# Side-chain replacements in a minibinder against a PilZ domain-containing protein

The surface that the binder covers is mostly β-sheet, with aliphatic side chains at its centre and polar groups around its rim, where it meets loops and a short stretch of helix. It belongs to a PilZ domain-containing protein from Myxococcota, and the sequence used may be a single domain of that protein.

Target sequence: MTDARFHPRLRIHAHADIIGSEVVLARPLDDLSLGGCKFVGPAWEEAGQQVALVLSFPALSASLPLTGMVVRGGDEDMAIRFVHITDEQKGALRKHILDSQEAAGA

Starting binder, 91 residues: SNLLDKIDLAGLSSRNLSILIIVTAFFLREKKGNPEKGVTADDFRERAGDAVKREKVTSPELKEIFDIAADMNMKEQKEVVFRAMAVYEAQ

Predicted complex (target, then binder):
Amino acid sequence: MTDARFHPRLRIHAHADIIGSEVVLARPLDDLSLGGCKFVGPAWEEAGQQVALVLSFPALSASLPLTGMVVRGGDEDMAIRFVHITDEQKGALRKHILDSQEAAGA
Amino acid sequence: SNLLDKIDLAGLSSRNLSILIIVTAFFLREKKGNPEKGVTADDFRERAGDAVKREKVTSPELKEIFDIAADMNMKEQKEVVFRAMAVYEAQ
Repeated sequence: MTDARFHPRLRIHAHADIIGSEVVLARPLDDLSLGGCKFVGPAWEEAGQQVALVLSFPALSASLPLTGMVVRGGDEDMAIRFVHITDEQKGALRKHILDSQEAAGA
Repeated sequence: SNLLDKIDLAGLSSRNLSILIIVTAFFLREKKGNPEKGVTADDFRERAGDAVKREKVTSPELKEIFDIAADMNMKEQKEVVFRAMAVYEAQ
């Protein structure tokens, strides 16, 4: 029996509501950085589509609205780049990512 | 169409714009996620009122926008989110 290989990835526990051509419910994020995020599974928006996102960080009871642009979407994922991000939004995003990582470490 | 013309977002602070965006987006999530519940304008007003209390909103402009947005359909509420985000980004 191959070992039960755990590849623990310290991921931010966050989800997003995405409003574009469709309103999409609380989707867990695969990746989250200061520059963008990714969702696992088939894309539901076309590359080039602008979206409004509300990121939610459950461990912090915090939410953050951002504008995004779909940069890649296929059968396996959809990647969004954050656009028009203000200094205030970027600071809040950085803080939430850092605080969520610390909460996960607890 | 007429309801969107009644709102004026330009005077809202960044904080009040964020509150508007978050409340409206969460309502859209609830409406889309629970179509059989018959989520209504009164439900919107309740969620907005809870946010006003929790966030200690004093802006009469934001309160009026919530009251107008409660009577909007999903398409109009989506447009509120997009417009509010655009104003937010300009600040």

Helices 1 and 4 of the binder lie over target I19, A52, V54 and P65, reaching target D17 on one side and T67 and Q89 on another. All structures and changes in binding are computed, not measured. Each mutant is made from and compared with the baseline, the best design up to that point.

## M to V at position 85 and E to H at position 89

Swap in this pair and the design ends up a weaker predicted binder. In the baseline, binder M85 rests on target A52, P65 and L66, while binder E89 hydrogen-bonds to target T67. The mutant cannot be placed reliably, so its contacts offer no explanation.

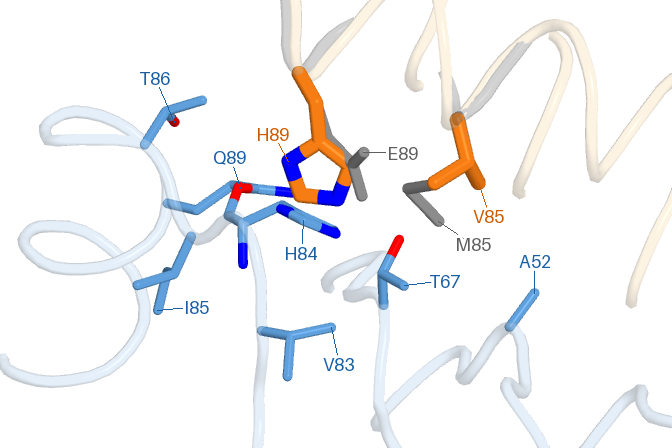
M to V at position 85 and E to H at position 89, overlaid on the baseline pose near target A52, T67 and H84, with old side chains gray, new ones orange and target residues blue. These views use one predicted model apiece and draw its polar contacts as dashes; the text counts only contacts that most of the models share.

## L to F at position 28 and R to Y at position 29

Predicted engagement of the target by this mutant wanes. Binder L28 only grazes target I19 and V23, whereas R29 forms a salt bridge with target D17. The new geometry is uncertain, but tyrosine lacks the charge for that pairing, a plausible cost.

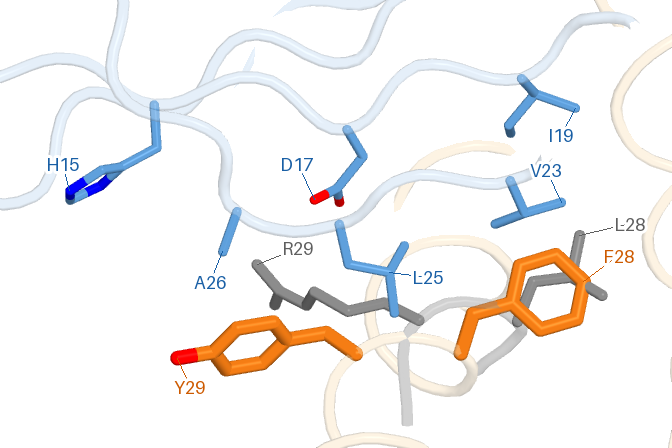
L to F at position 28 and R to Y at position 29, near target D17, I19, V23 and L25.

## G to Y at position 33 and F to I at position 82

This mutant's modelled binding underperforms the baseline. Binder G33 scarcely reaches target L25, while F82 covers target I19, G20 and V51. Losing the ring may uncover that patch, though there is no dependable pose to show it.

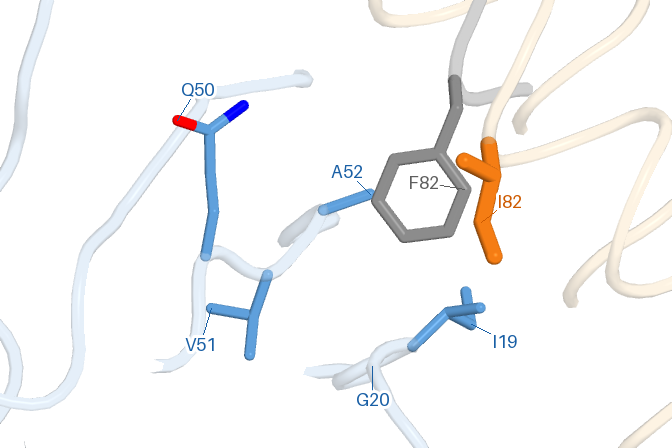
F to I at position 82, near target I19, G20 and V51.

## L to N at position 28 and E to M at position 89

With these replacements, the binder is expected to bind less tightly. Asparagine puts a polar group near target I19 and V23, and methionine cannot reproduce glutamate's hydrogen bond to target T67. Either could matter, as the new contacts are unresolved.

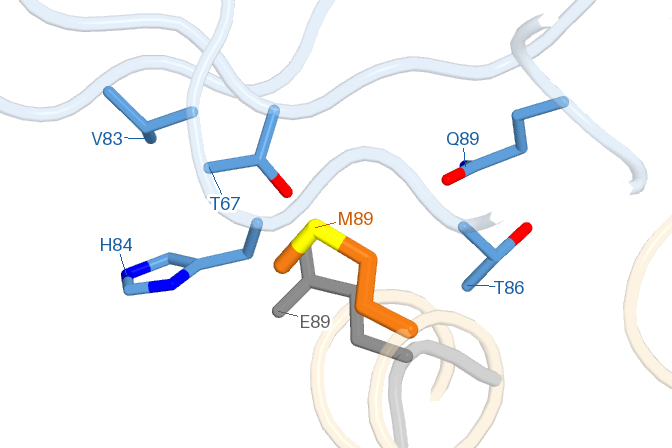
E to M at position 89, overlaid on the baseline pose near target T67 and H84.

## A to F at position 25

Swap in phenylalanine and the design comes out a weaker binder in the prediction. Binder A25 lightly touches target I19 and V54. The mutant has no well-defined placement, but a reasonable inference is that a ring is too large for the gap between helix 1 and the sheet.

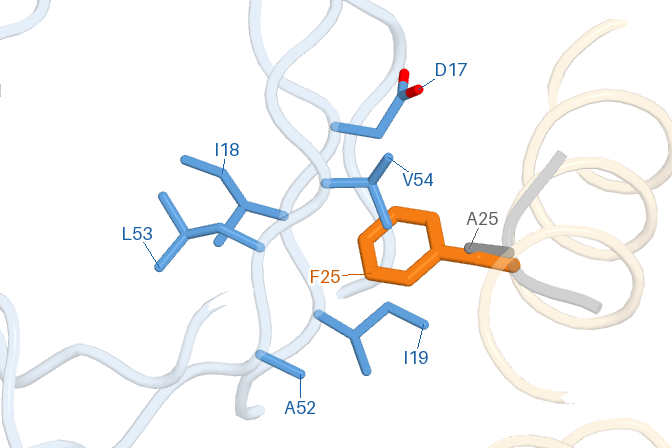
A to F at position 25, near target I19, A52 and V54.

## K to Q at position 78 and Y to L at position 88

Computed engagement of the target falls with this pair. Binder K78 lies along target I19 and V23 and hydrogen-bonds to the backbone of G20 and S21, while binder Y88 meets target Q89. The shorter, neutral glutamine may hold that loop less well, although the mutant's pose is uncertain.

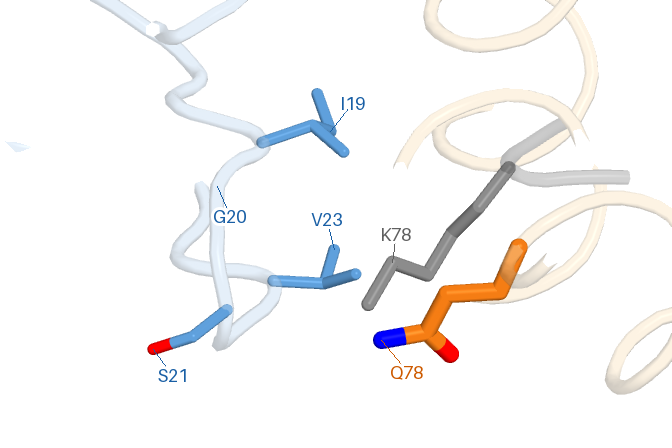
K to Q at position 78, near target I19, G20, S21 and V23.

## E to N at position 89

This mutant's predicted binding far outperforms the baseline, and the replacement is carried forward. Like glutamate, binder N89 hydrogen-bonds to target T67 and leans on H84, but it adds a hydrogen bond to target Q89. A short amide that both donates and accepts probably suits this polar rim. Elsewhere, binder F26 gains contact with target D17.

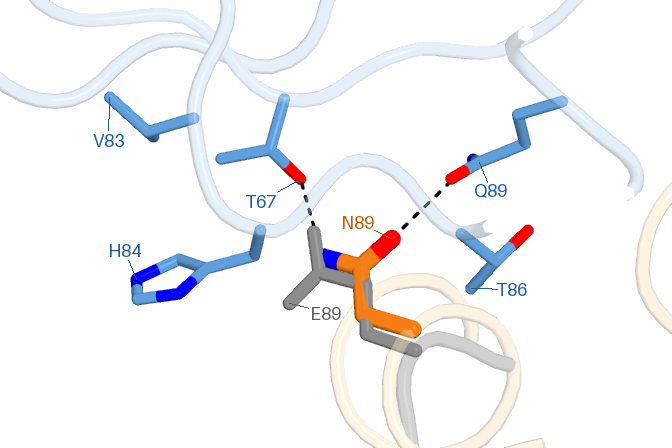
E to N at position 89, near target T67, H84 and Q89.

## K to A at position 32 and M to L at position 85

With these replacements, the binder is expected to bind more tightly, and both join the baseline. Binder A32 keeps lysine's contact with target V23 but gives up L25 and the salt bridge to E22. Binder L85 meets target A52, P65 and L66 as methionine does. The less flexible leucine may settle there at a lower entropic cost, but neither replacement can be credited alone.

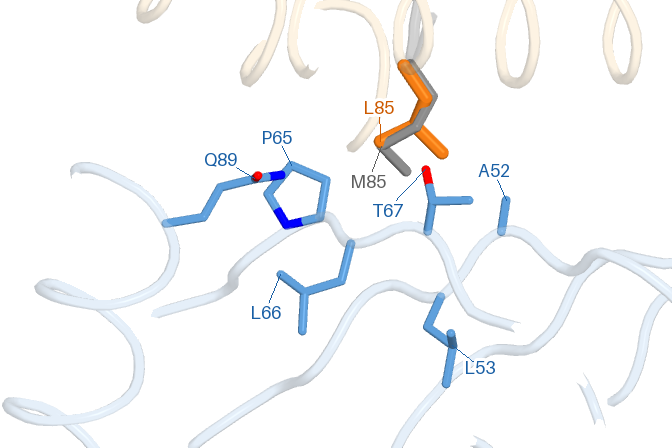
M to L at position 85, near target A52, P65 and L66.

## I to S at position 21 and F to I at position 82

Swap in these residues and the design ends up a far weaker predicted binder. In the baseline, binder I21 sits against target P65, and binder F82 against target I19, V51 and A52. No reliable pose emerges, but shrinking both side chains probably removes hydrophobic support from both helices.

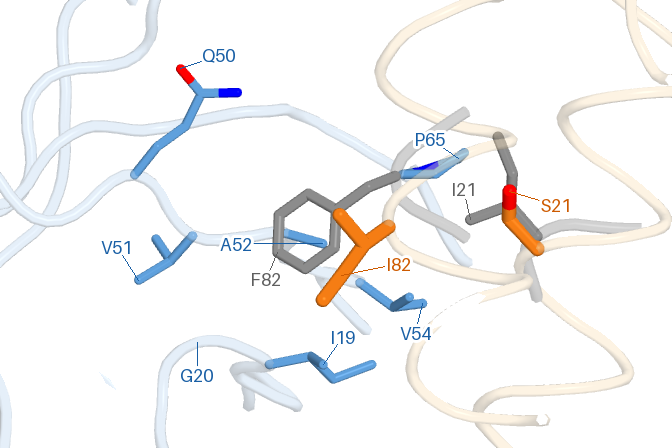
I to S at position 21 and F to I at position 82, near target P65, I19, V51 and A52.

## F to Y at position 26

Predicted engagement by the tyrosine mutant wanes. The ring stays against target D17 and V54, its hydroxyl adds hydrogen bonds to target S56 and S63, and binder L28 gains contact with target V23. These gains do not explain the decline. Possibly the new bonds fail to repay the cost of stripping water from the hydroxyl.

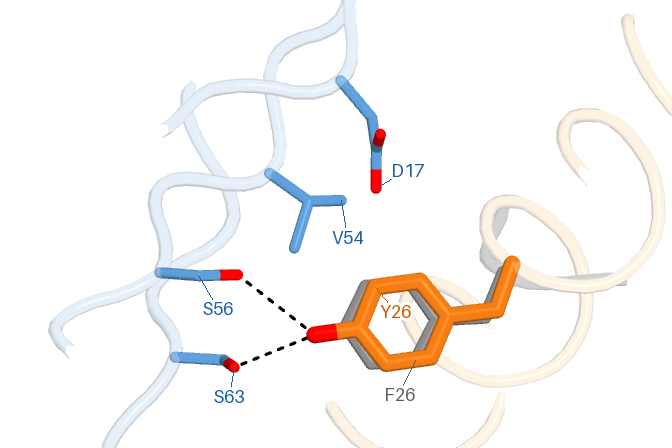
F to Y at position 26, near target D17, V54, S56 and S63.

## I to W at position 21 and F to T at position 82

This mutant's computed binding falls far short of the baseline. Tryptophan may crowd target P65 where isoleucine fits, and threonine offers target I19, V51 and A52 much less nonpolar surface than phenylalanine. Without a trustworthy pose, both remain conjectures.

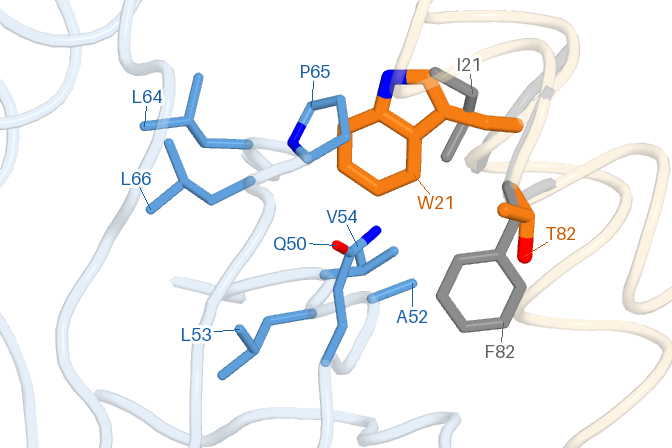
I to W at position 21 and F to T at position 82, overlaid on the baseline pose near target A52, V54 and P65.

## G to E at position 33 and Y to I at position 88

With this pair, the binder is expected to bind more tightly, and both replacements are kept. Binder E33 rests on target L25, which glycine hardly reaches. Binder I88 retains tyrosine's contact with target Q89 but not with P65. Binder S14 gains a hydrogen bond to target E88, while binder N89 loses its bond to target Q89. The benefit could come from either replacement.

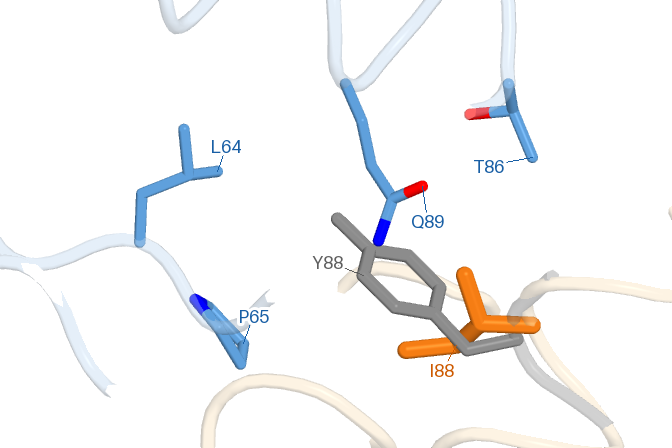
Y to I at position 88, near target P65 and Q89.

## L to I at position 28 and K to M at position 78

Swap in these two and the result is a weaker modelled binder. Binder I28 sits more fully against target V23 than leucine does. Binder M78 preserves contact with target I19 and V23 but loses the hydrogen bond to the S21 backbone, suggesting that lysine's amino group contributes along with its aliphatic stem.

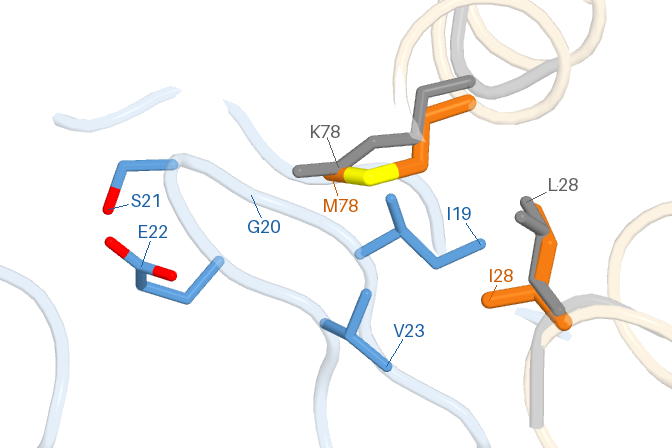
L to I at position 28 and K to M at position 78, near target I19, S21 and V23.

## I to F at position 88

Engagement of the target by this mutant is predicted to diminish. Both side chains touch target Q89, but the hydrogen bond from binder S14 to target E88 disappears. The larger ring may shift the binder enough to disturb this edge.

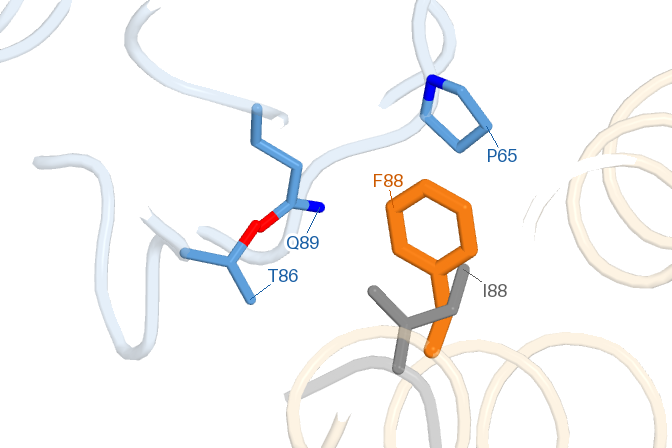
I to F at position 88, near target P65, T86 and Q89.

## I to N at position 22 and L to I at position 85

This mutant's predicted binding underperforms the baseline by a wide margin. Binder I22 and L85 both bear on target P65, and I22 also meets target S63. The new contacts are unknown, but polarity at position 22 or β-branching at position 85 could spoil this packing.

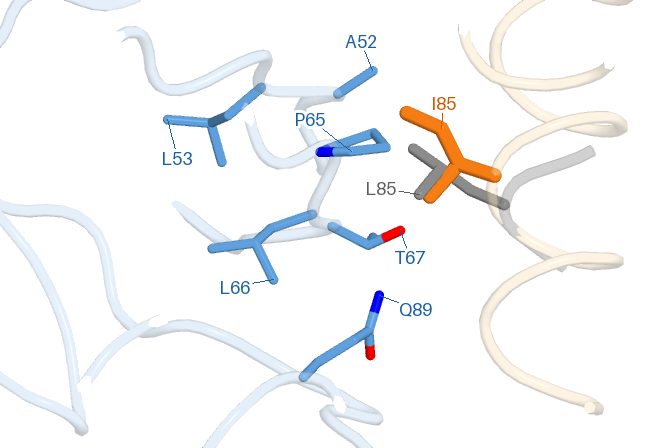
L to I at position 85, near target A52, P65 and L66.

## I to L at position 88

With leucine, the binder is expected to bind about as tightly, and the baseline keeps isoleucine. Contact with target Q89 persists, and binder N89 regains its hydrogen bond to that residue with no clear benefit. The site appears to accept either aliphatic shape.

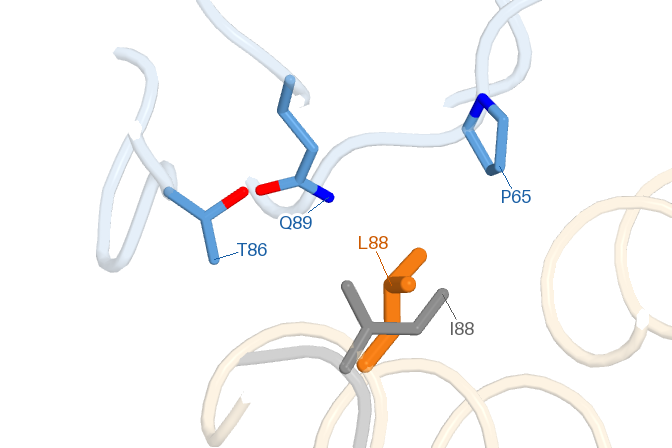
I to L at position 88, near target P65, T86 and Q89.

## F to I at position 82

Swap in isoleucine alone and the design ends up a weaker predicted binder. Phenylalanine spans target I19, V51 and A52, whereas isoleucine makes no lasting contact. Binder L85 gains target T67, but binder E33, K78 and I88 lose target L25, V23 and Q89, respectively. The ring's reach seems to help seat the wider interface.

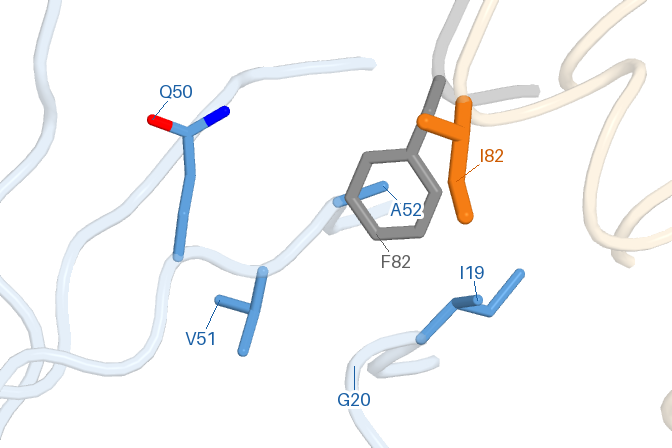
F to I at position 82, near target I19, V51 and A52.

## R to K at position 29

Modelled engagement by the lysine mutant weakens. The salt bridge to target D17 and the contact with L25 survive, but contact with target A26 is lost, as is the bond from binder S14 to target E88. Arginine's length and broad guanidinium group probably matter beyond its charge.

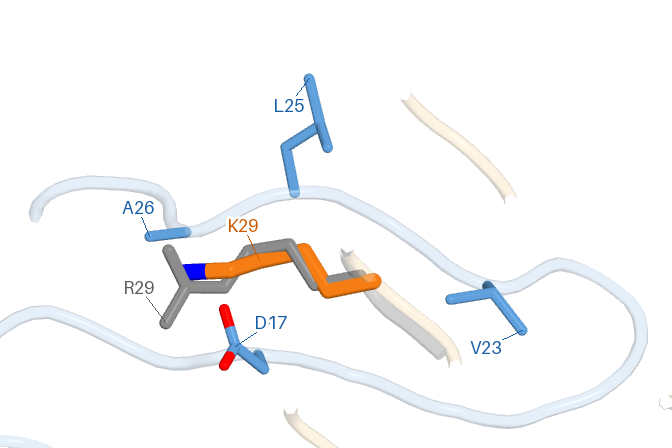
R to K at position 29, near target D17, L25 and A26.

## The resulting design and the target's preferences

The best design combines K to A at position 32, G to E at position 33, M to L at position 85, Y to I at position 88 and E to N at position 89. Its predicted binding is far better than that of the start, and its interface is modelled with confidence.

Final sequence: SNLLDKIDLAGLSSRNLSILIIVTAFFLREKAENPEKGVTADDFRERAGDAVKREKVTSPELKEIFDIAADMNMKEQKEVVFRALAVINAQ

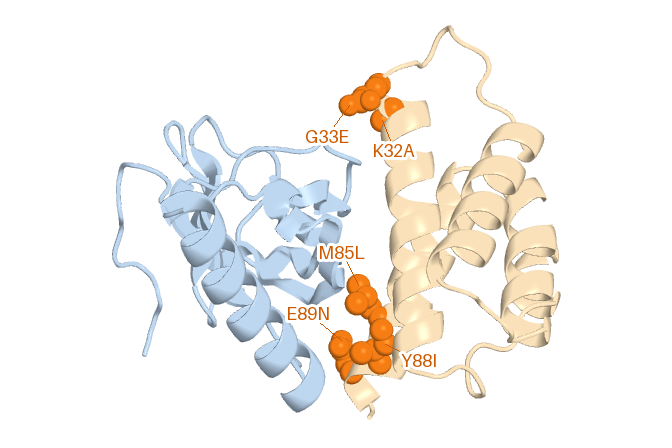
The final complex, with the target pale blue, the binder pale orange and side chains that differ from the start as orange spheres.

The predictions favor a binder that covers the centre of the sheet with closely fitted hydrophobic side chains. Phenylalanine at position 82 spans target I19, V51 and A52, and phenylalanine at position 26 lies over target V54. Binder I21, I22 and L85 gather around target P65, although the evidence for them comes from paired replacements. Position 25 appears to need a small residue, and position 88 isoleucine or leucine.

At the rim, the predictions favor asparagine at position 89 beside target T67, arginine at position 29 against target D17 and, less certainly, lysine at position 78 reaching the target S21 backbone. The salt bridge to target E22 appears dispensable. They disfavor phenylalanine at positions 25 and 88, tyrosine at position 26, lysine at position 29 and loss of the ring at position 82.